Biochemist: The target is bacterial 50S ribosomal protein L30: MAVKKKTEYPKIKIKLVKSLIGRSDRQQATVKGLGLRKINSEVIREKRPEILGMIRKIEFMLQVEEVGNDQSK

The starting minibinder is: QLLRRKYLKAIKSGDLKAVKKVVKDMERRGRRFNRKHPDKNIDEDIREMKLGYRYLVKNRNASKKRRKMDIEDIIIYFEDMMEKMEKNQ

Predicted starting complex, target first:
């Protein structure tokens, strides 16, 4: 199947809702590791265990939504 | 362009006086831009740049790593402001 991968993780939209300025080195590294660089920016990531682990560490700074194929308007 | 390179160099230097001058000038330019283009959220960029400068001052005696992080935080919003302004000249 050209468009479907075996063993797919669902996708999530992650938004940085608090500034990373002034946060600890570890928190900033986690935010940047998710692909976020500035307040109110968003990324789409696969709902992998390692991504969920990063989210848990900084959950207070993030807004997370599950994404269907028709999301992101 | 020439302004973008000049100011970026000043921010990267980490010299508090040089960075302060850039931040103040960018705030003035950003507020003028915001009057013409309020939908671009440049006030947010201004607030974040100023916050970054405050931490650069607070952490002036911190490790090189910490100071480098503070400089990079300022650069993110400086670049965002420059991109917005250049696209809407």
């Amino acid at each position: 199947m050209a468009v479907k991968k075996k063993t797919e993780y669902p996708k999530i939209k992650i938004k940085l809702v608090k500034s990373l300025i002034g946060r600890s080195d570890r928190q900033q590294a986690t935010v940047k590791g998710l692909g976020l660089r500035k307040i109110n920016s968003e990324v789409i990531r696969e709902k992998r265990p390692e991504i969920l682990g990063m989210i848990r560490k900084i959950e207070f700074m993030l807004q997370v939504e599950e994404v269907g194929n028709d999301q992101s308007k | 362009q020439l302004l973008r390179r000049k100011y970026l160099k000043a921010i990267k230097s980490g010299d508090l006086k040089a960075v302060k001058k850039v931040v103040k000038d960018m705030e003035r330019r950003g507020r003028r831009f915001n009057r013409k283009h309020p939908d671009k959220n440049i006030d947010e960029d201004i607030r974040e740049m100023k916050l970054g400068y405050r931490y650069l001052v607070k952490n002036r005696n911190a490790s090189k790593k910490r100071r480098k992080m503070d400089i990079e935080d300022i650069i993110i919003y400086f670049e965002d402001m420059m991109e917005k302004m250049e696209k809407n000249q």

Structural biologist: All structures and binding outcomes here are computed predictions, not measurements.

Biochemist: What does D25E+R31K+R54K+Y55D do to the binder?

Structural biologist: It is expected to reduce affinity sharply, with no reliable bound arrangement. The first three mutations are conservative and fall at positions without a stable hold on the target. Y55, on binder helix 3, rests against the target's loop residues I21 and G22. Trading its ring for a small, charged group is the likeliest cause, though this mutant doesn't isolate it.

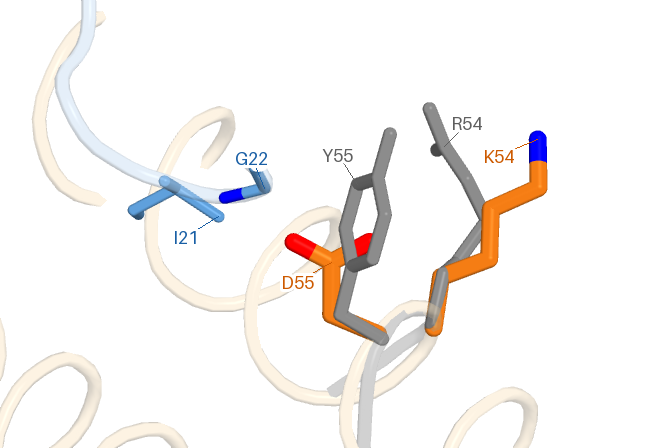
Y55D and R54K laid onto the baseline pose near target I21 and G22, with old side chains gray, new ones orange and target residues blue. The close-ups each come from a single predicted structure, whose polar contacts are dashed; the text follows the consensus of the predictions, so the two can differ.

Biochemist: And Y55K alone?

Structural biologist: Again a large reduction in affinity is expected, and the binder's placement becomes uncertain. Lysine has a long aliphatic stem, but it probably can't replace a flat ring lying over target I21 and G22. The starting design remains the baseline.

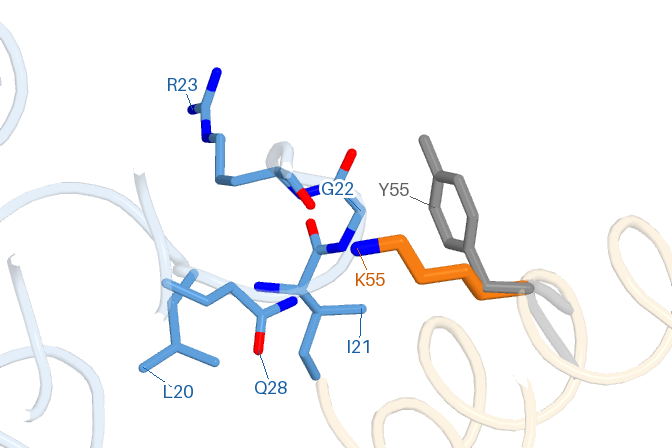
Y55K laid onto the baseline pose, with target L20, I21, G22, R23 and Q28.

Biochemist: What about E44S+L51Y+D73Y+I76Q?

Structural biologist: That should reduce affinity greatly, as no convincing complex is predicted. In the baseline, binder E44 touches target I39 and hydrogen-bonds to N40, L51 and D73 meet target I21, and I76 leans on target R37. Two bulky tyrosines might crowd the same isoleucine, but any of these mutations could contribute.

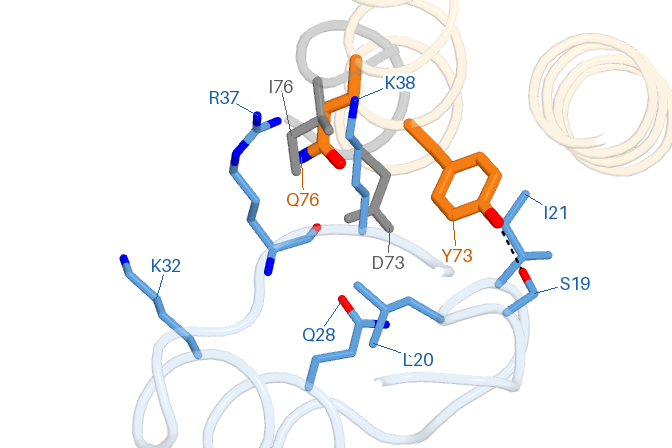
D73Y and I76Q, with target S19, L20, I21, Q28, K32, R37 and K38.

Biochemist: How does D73Q fare?

Structural biologist: It is expected to enhance affinity, and becomes the baseline. The aspartate, on binder helix 4, touched target I21 and hydrogen-bonded to Q28. Glutamine gives up that bond but lies against both L20 and I21. A longer, neutral side chain plausibly suits this nonpolar loop better. Meanwhile, binder E72 gains a salt bridge to target K32, and binder Y77 loses touch with I21.

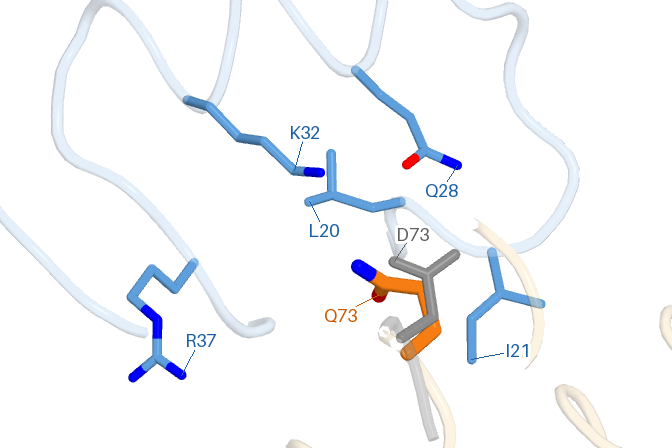
D73Q, with target L20, I21, Q28, K32 and R37.

Biochemist: What happens with E44L?

Structural biologist: The prediction is enhanced affinity, so we carry it forward. Leucine, on helix 3, keeps the contact with target I39 but cannot make glutamate's hydrogen bond to N40. Binder Y77 also stops nestling against I39, although it still bonds to that residue's backbone. I infer that a hydrophobic partner for I39 is worth more than the lost polar bond.

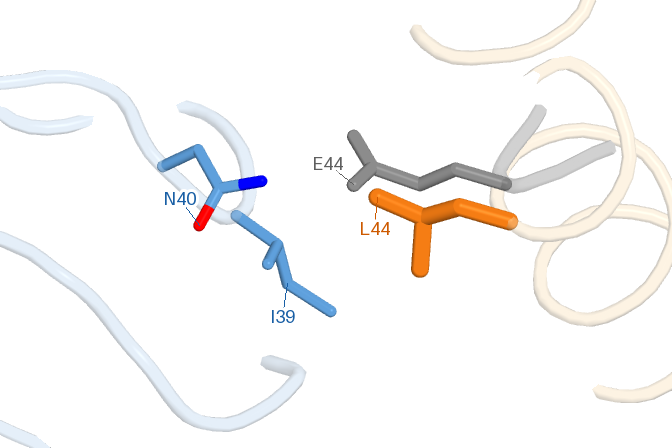
E44L, with target I39 and N40.

Biochemist: And L44K+E48N+L51F+Y77Q?

Structural biologist: Expected affinity drops steeply, leaving no trustworthy pose. Binder L44, E48 and Y77 all engaged target I39, while E48 also reached S19 and I21, L51 met I21, and Y77 lay against K38. With so much of the contact surface altered together, I can't single out a cause.

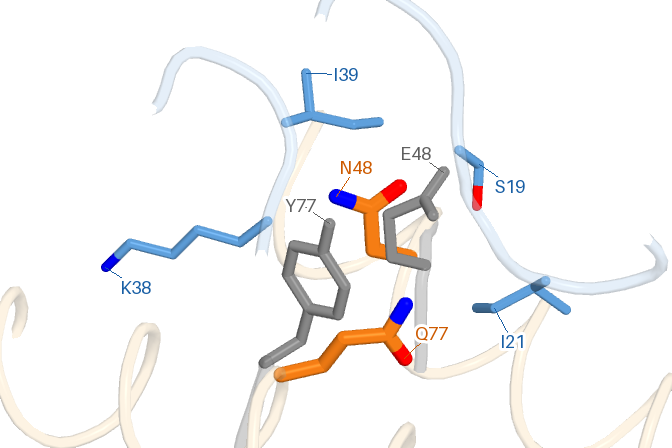
E48N and Y77Q laid onto the baseline pose, with target S19, I21, K38 and I39.

Biochemist: What does E48L do?

Structural biologist: It is expected to reduce affinity severely, and the binder no longer settles into a dependable position. Glutamate here, on helix 3, touches target I21 and I39, which might seem to invite a leucine. But it also hydrogen-bonds to target S19, and leucine can't. That bond, or the negative charge near a basic target surface, probably helps position the binder.

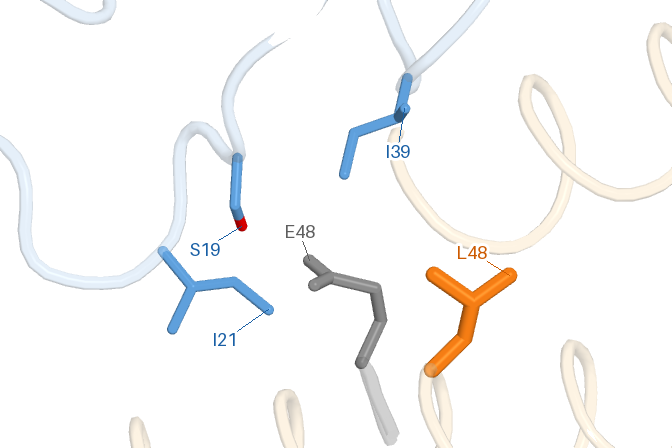
E48L laid onto the baseline pose, with target S19, I21 and I39.

Biochemist: How about R31K+Y55D+A62S+I76V?

Structural biologist: Affinity is predicted to fall a long way, and the docking is unreliable. Binder R31 and A62 have no lasting target contacts. Valine shortens the side chain that rested on target K38, and aspartate strips the ring from target I21 and G22. Given Y55K, I suspect position 55 most.

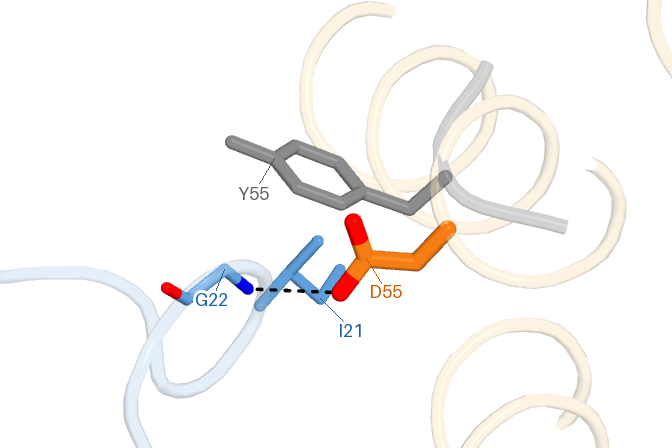
Y55D, with target I21 and G22.

Biochemist: What comes of K6Y+R29L+D45N+D70L?

Structural biologist: This mutant is expected to enhance affinity and is our new baseline. None of the original side chains held the target consistently, and of the replacements only L70, on helix 4, grazes target I21. Binder Q73 gains a hydrogen bond to the backbone of target R37. Binder E48 loses contact with I21, and binder R66 loses its bond to the backbone of target R23. Removing a charge near I21 may help, as might better packing within the binder, but no single mutation can take the credit.

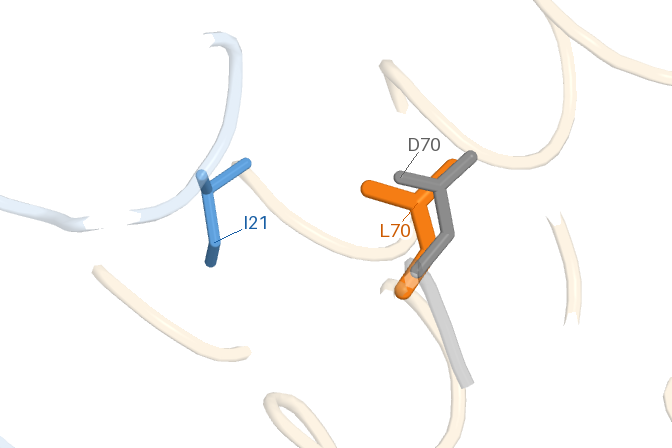
D70L, with target I21.

Biochemist: And I42L?

Structural biologist: Predicted affinity is essentially unchanged, so the baseline stays. Neither side chain at this helix 3 position engages the target steadily, and they are similar in size and hydrophobicity.

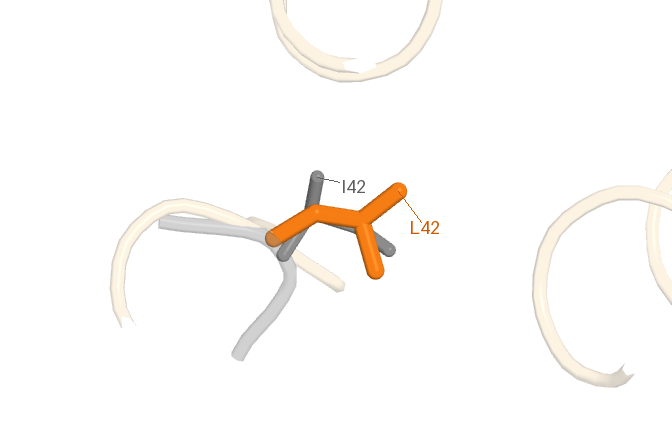
I42L, with no target residue close enough to be drawn.

Biochemist: What about L44H+L51E+Y55H+L70K?

Structural biologist: We expect greatly reduced affinity, with no clear binding mode. Binder L44 covered target I39, while L51, Y55 and, marginally, L70 met target I21. All become more polar or charged, which presumably leaves those isoleucines without suitable partners.

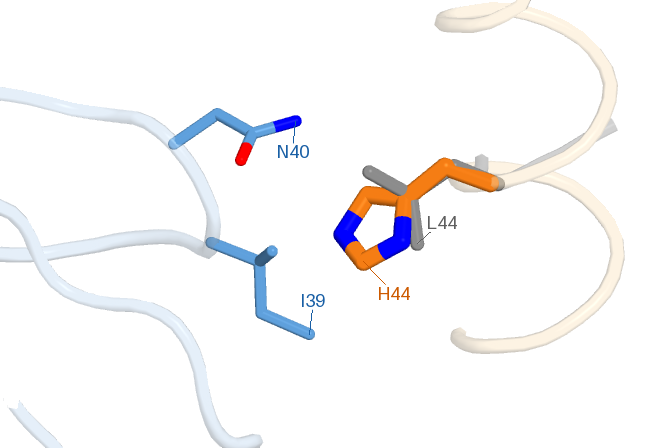
L44H laid onto the baseline pose, with target I39 and N40.

Biochemist: How does L51F do by itself?

Structural biologist: It is expected to reduce affinity. Phenylalanine sits against target I21 just as leucine did, so the contacts don't explain the loss. The larger, rigid ring may fit this spot on helix 3 less well, which suggests that hydrophobicity alone isn't enough.

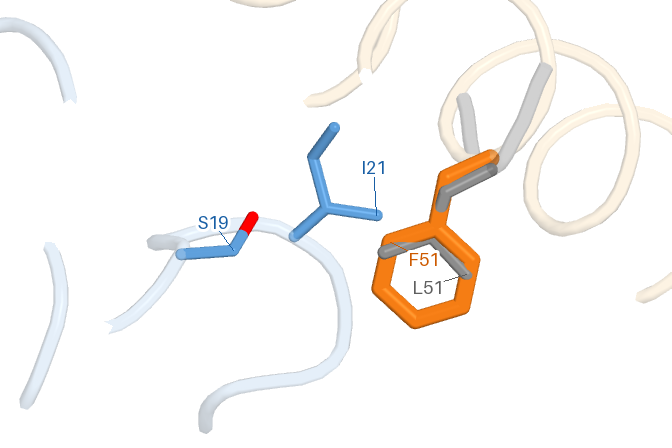
L51F, with target S19 and I21.

Biochemist: And K68E?

Structural biologist: It should leave affinity about the same, and isn't kept. The charge reverses on helix 4, but neither residue makes a persistent contact with the target.

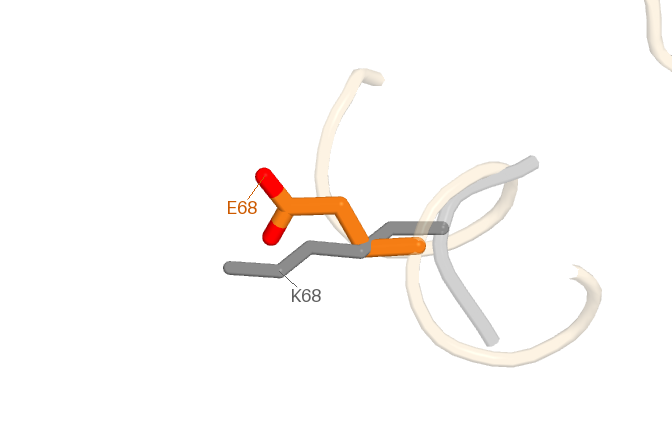
K68E, with no target residue close enough to be drawn.

Biochemist: What does L51I+G52D+I76L+Y77D give?

Structural biologist: A large expected reduction in affinity, and no credible complex. Binder L51 met target I21, G52 just brushed it, and I76 lay along target R37 and K38. Aspartate at 52 could push a charge toward I21. At 77 it removes the tyrosine that rested on K38 and bonded to the backbone of target I39. Either could hurt, as could the subtler changes of shape.

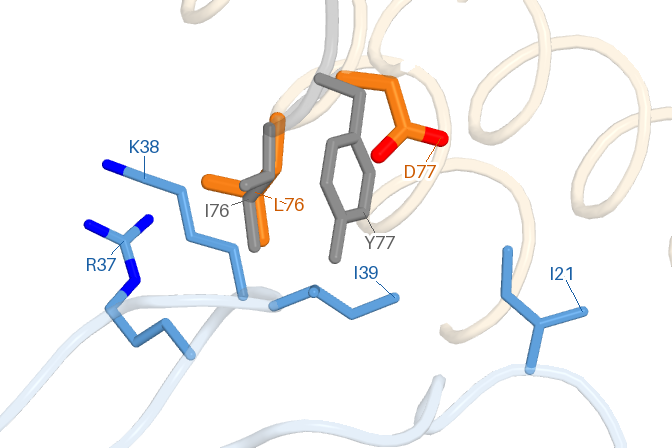
I76L and Y77D laid onto the baseline pose, with target I21, R37, K38 and I39.

Biochemist: And L44E+L51K+Y55E+I76D?

Structural biologist: This is expected to reduce affinity substantially, although a bound pose persists. Binder E44 still touches target I39, K51 meets target S19 and I21, and E55 meets I21 and G22. D76 stays against target K38 and forms a salt bridge with R37. Binder Q73 trades its bond to the R37 backbone for one to target Q28, and binder Y77 regains its packing with I39, but binder E72 loses its bridge to target K32. Charged groups now cover nonpolar surface, and the cost of shedding their water probably outweighs the new salt bridge.

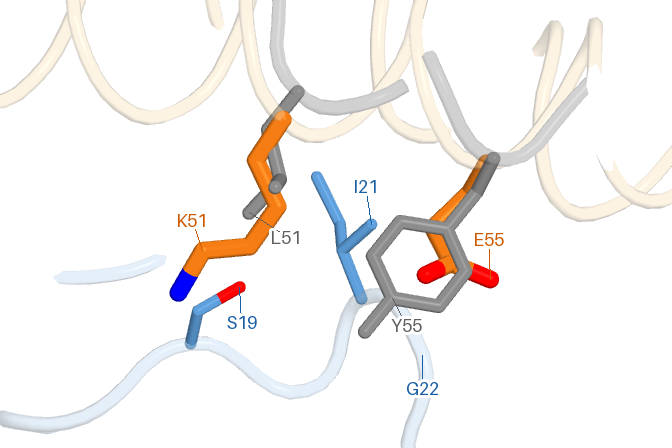
Y55E and L51K, with target S19, I21 and G22.

Biochemist: What happens with L70A?

Structural biologist: Affinity is expected to be much reduced. Alanine, like leucine, only skims target I21, so direct contact hardly explains a loss that large. Binder Q73 loses its bond to the backbone of target R37, while binder K65 gains a salt bridge to target D25. Perhaps leucine's bulk supports helix 4 in a favorable position.

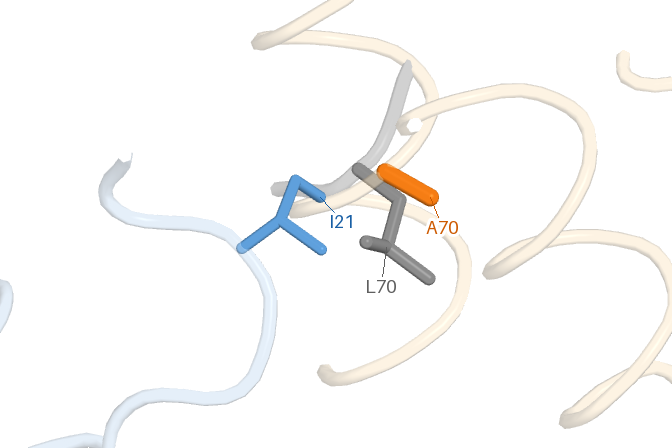
L70A, with target I21.

Biochemist: What about Y55D alone?

Structural biologist: A steep reduction in affinity is predicted, with no well-defined pose. Losing the tyrosine's cover over target I21 and G22 could therefore be enough to explain the earlier mutants containing Y55D, though their other mutations may also matter.

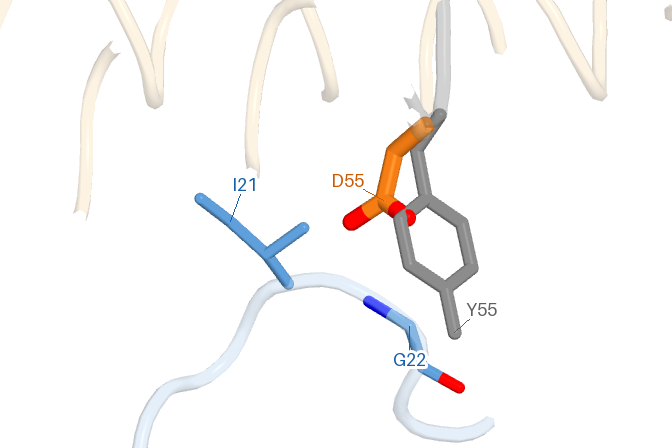
Y55D laid onto the baseline pose, with target I21 and G22.

Biochemist: And L2P?

Structural biologist: No real change in affinity is expected, and the baseline stands. Neither residue has a steady target contact. Proline often breaks helices, but is usually tolerated this close to the start of one, as here in helix 1.

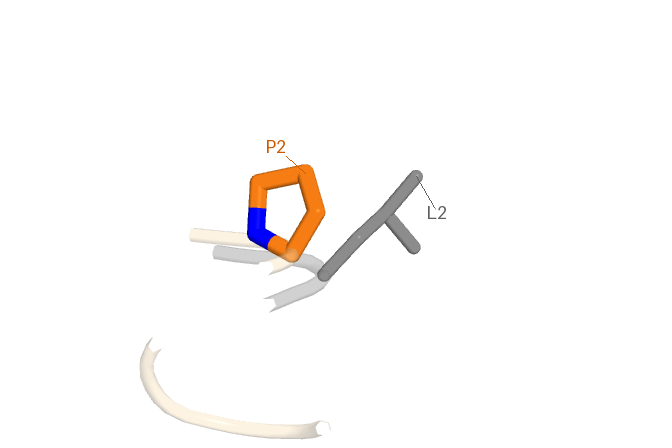
L2P, with no target residue close enough to be drawn.

Biochemist: Which design comes out best overall?

Structural biologist: The one carrying K6Y+R29L+E44L+D45N+D70L+D73Q. Its interface is predicted with confidence, and it is expected to bind far more strongly than the starting design. Its sequence is: QLLRRYYLKAIKSGDLKAVKKVVKDMERLGRRFNRKHPDKNIDLNIREMKLGYRYLVKNRNASKKRRKMLIEQIIIYFEDMMEKMEKNQ

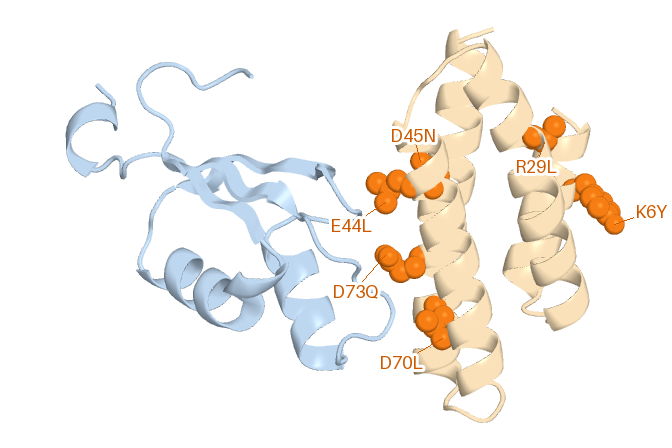
The final complex, with the target pale blue, the binder pale orange and side chains that differ from the start as orange spheres.

Biochemist: So what does this target want from a binder?

Structural biologist: The predictions favor helices 3 and 4 presenting well-fitted, largely nonpolar surfaces to the target's loops around I21 and I39. For I21, that means leucine at binder position 51, tyrosine at 55, which also covers G22, and neutral glutamine at 73, which also reaches L20. Leucine is favored over alanine at 70 despite its slight contact. For I39, leucine at 44 is favored over glutamate.

Polar contacts matter in particular places. Binder E48 hydrogen-bonds to target S19, and binder Q73 and Y77 bond to the backbone of target R37 and I39. Binder I76 lies along target R37 and K38, while binder E72 and D80 pair with target K32 and K38. Positions 72, 76, 77 and 80 are never mutated alone, so their importance is less certain.

The predictions argue against a charge at 55, leucine at 48, a bulky ring at 51, and covering the nonpolar patch with charged side chains, even when a salt bridge is gained. The single mutations at 2, 42 and 68, which lack steady target contacts, make little predicted difference.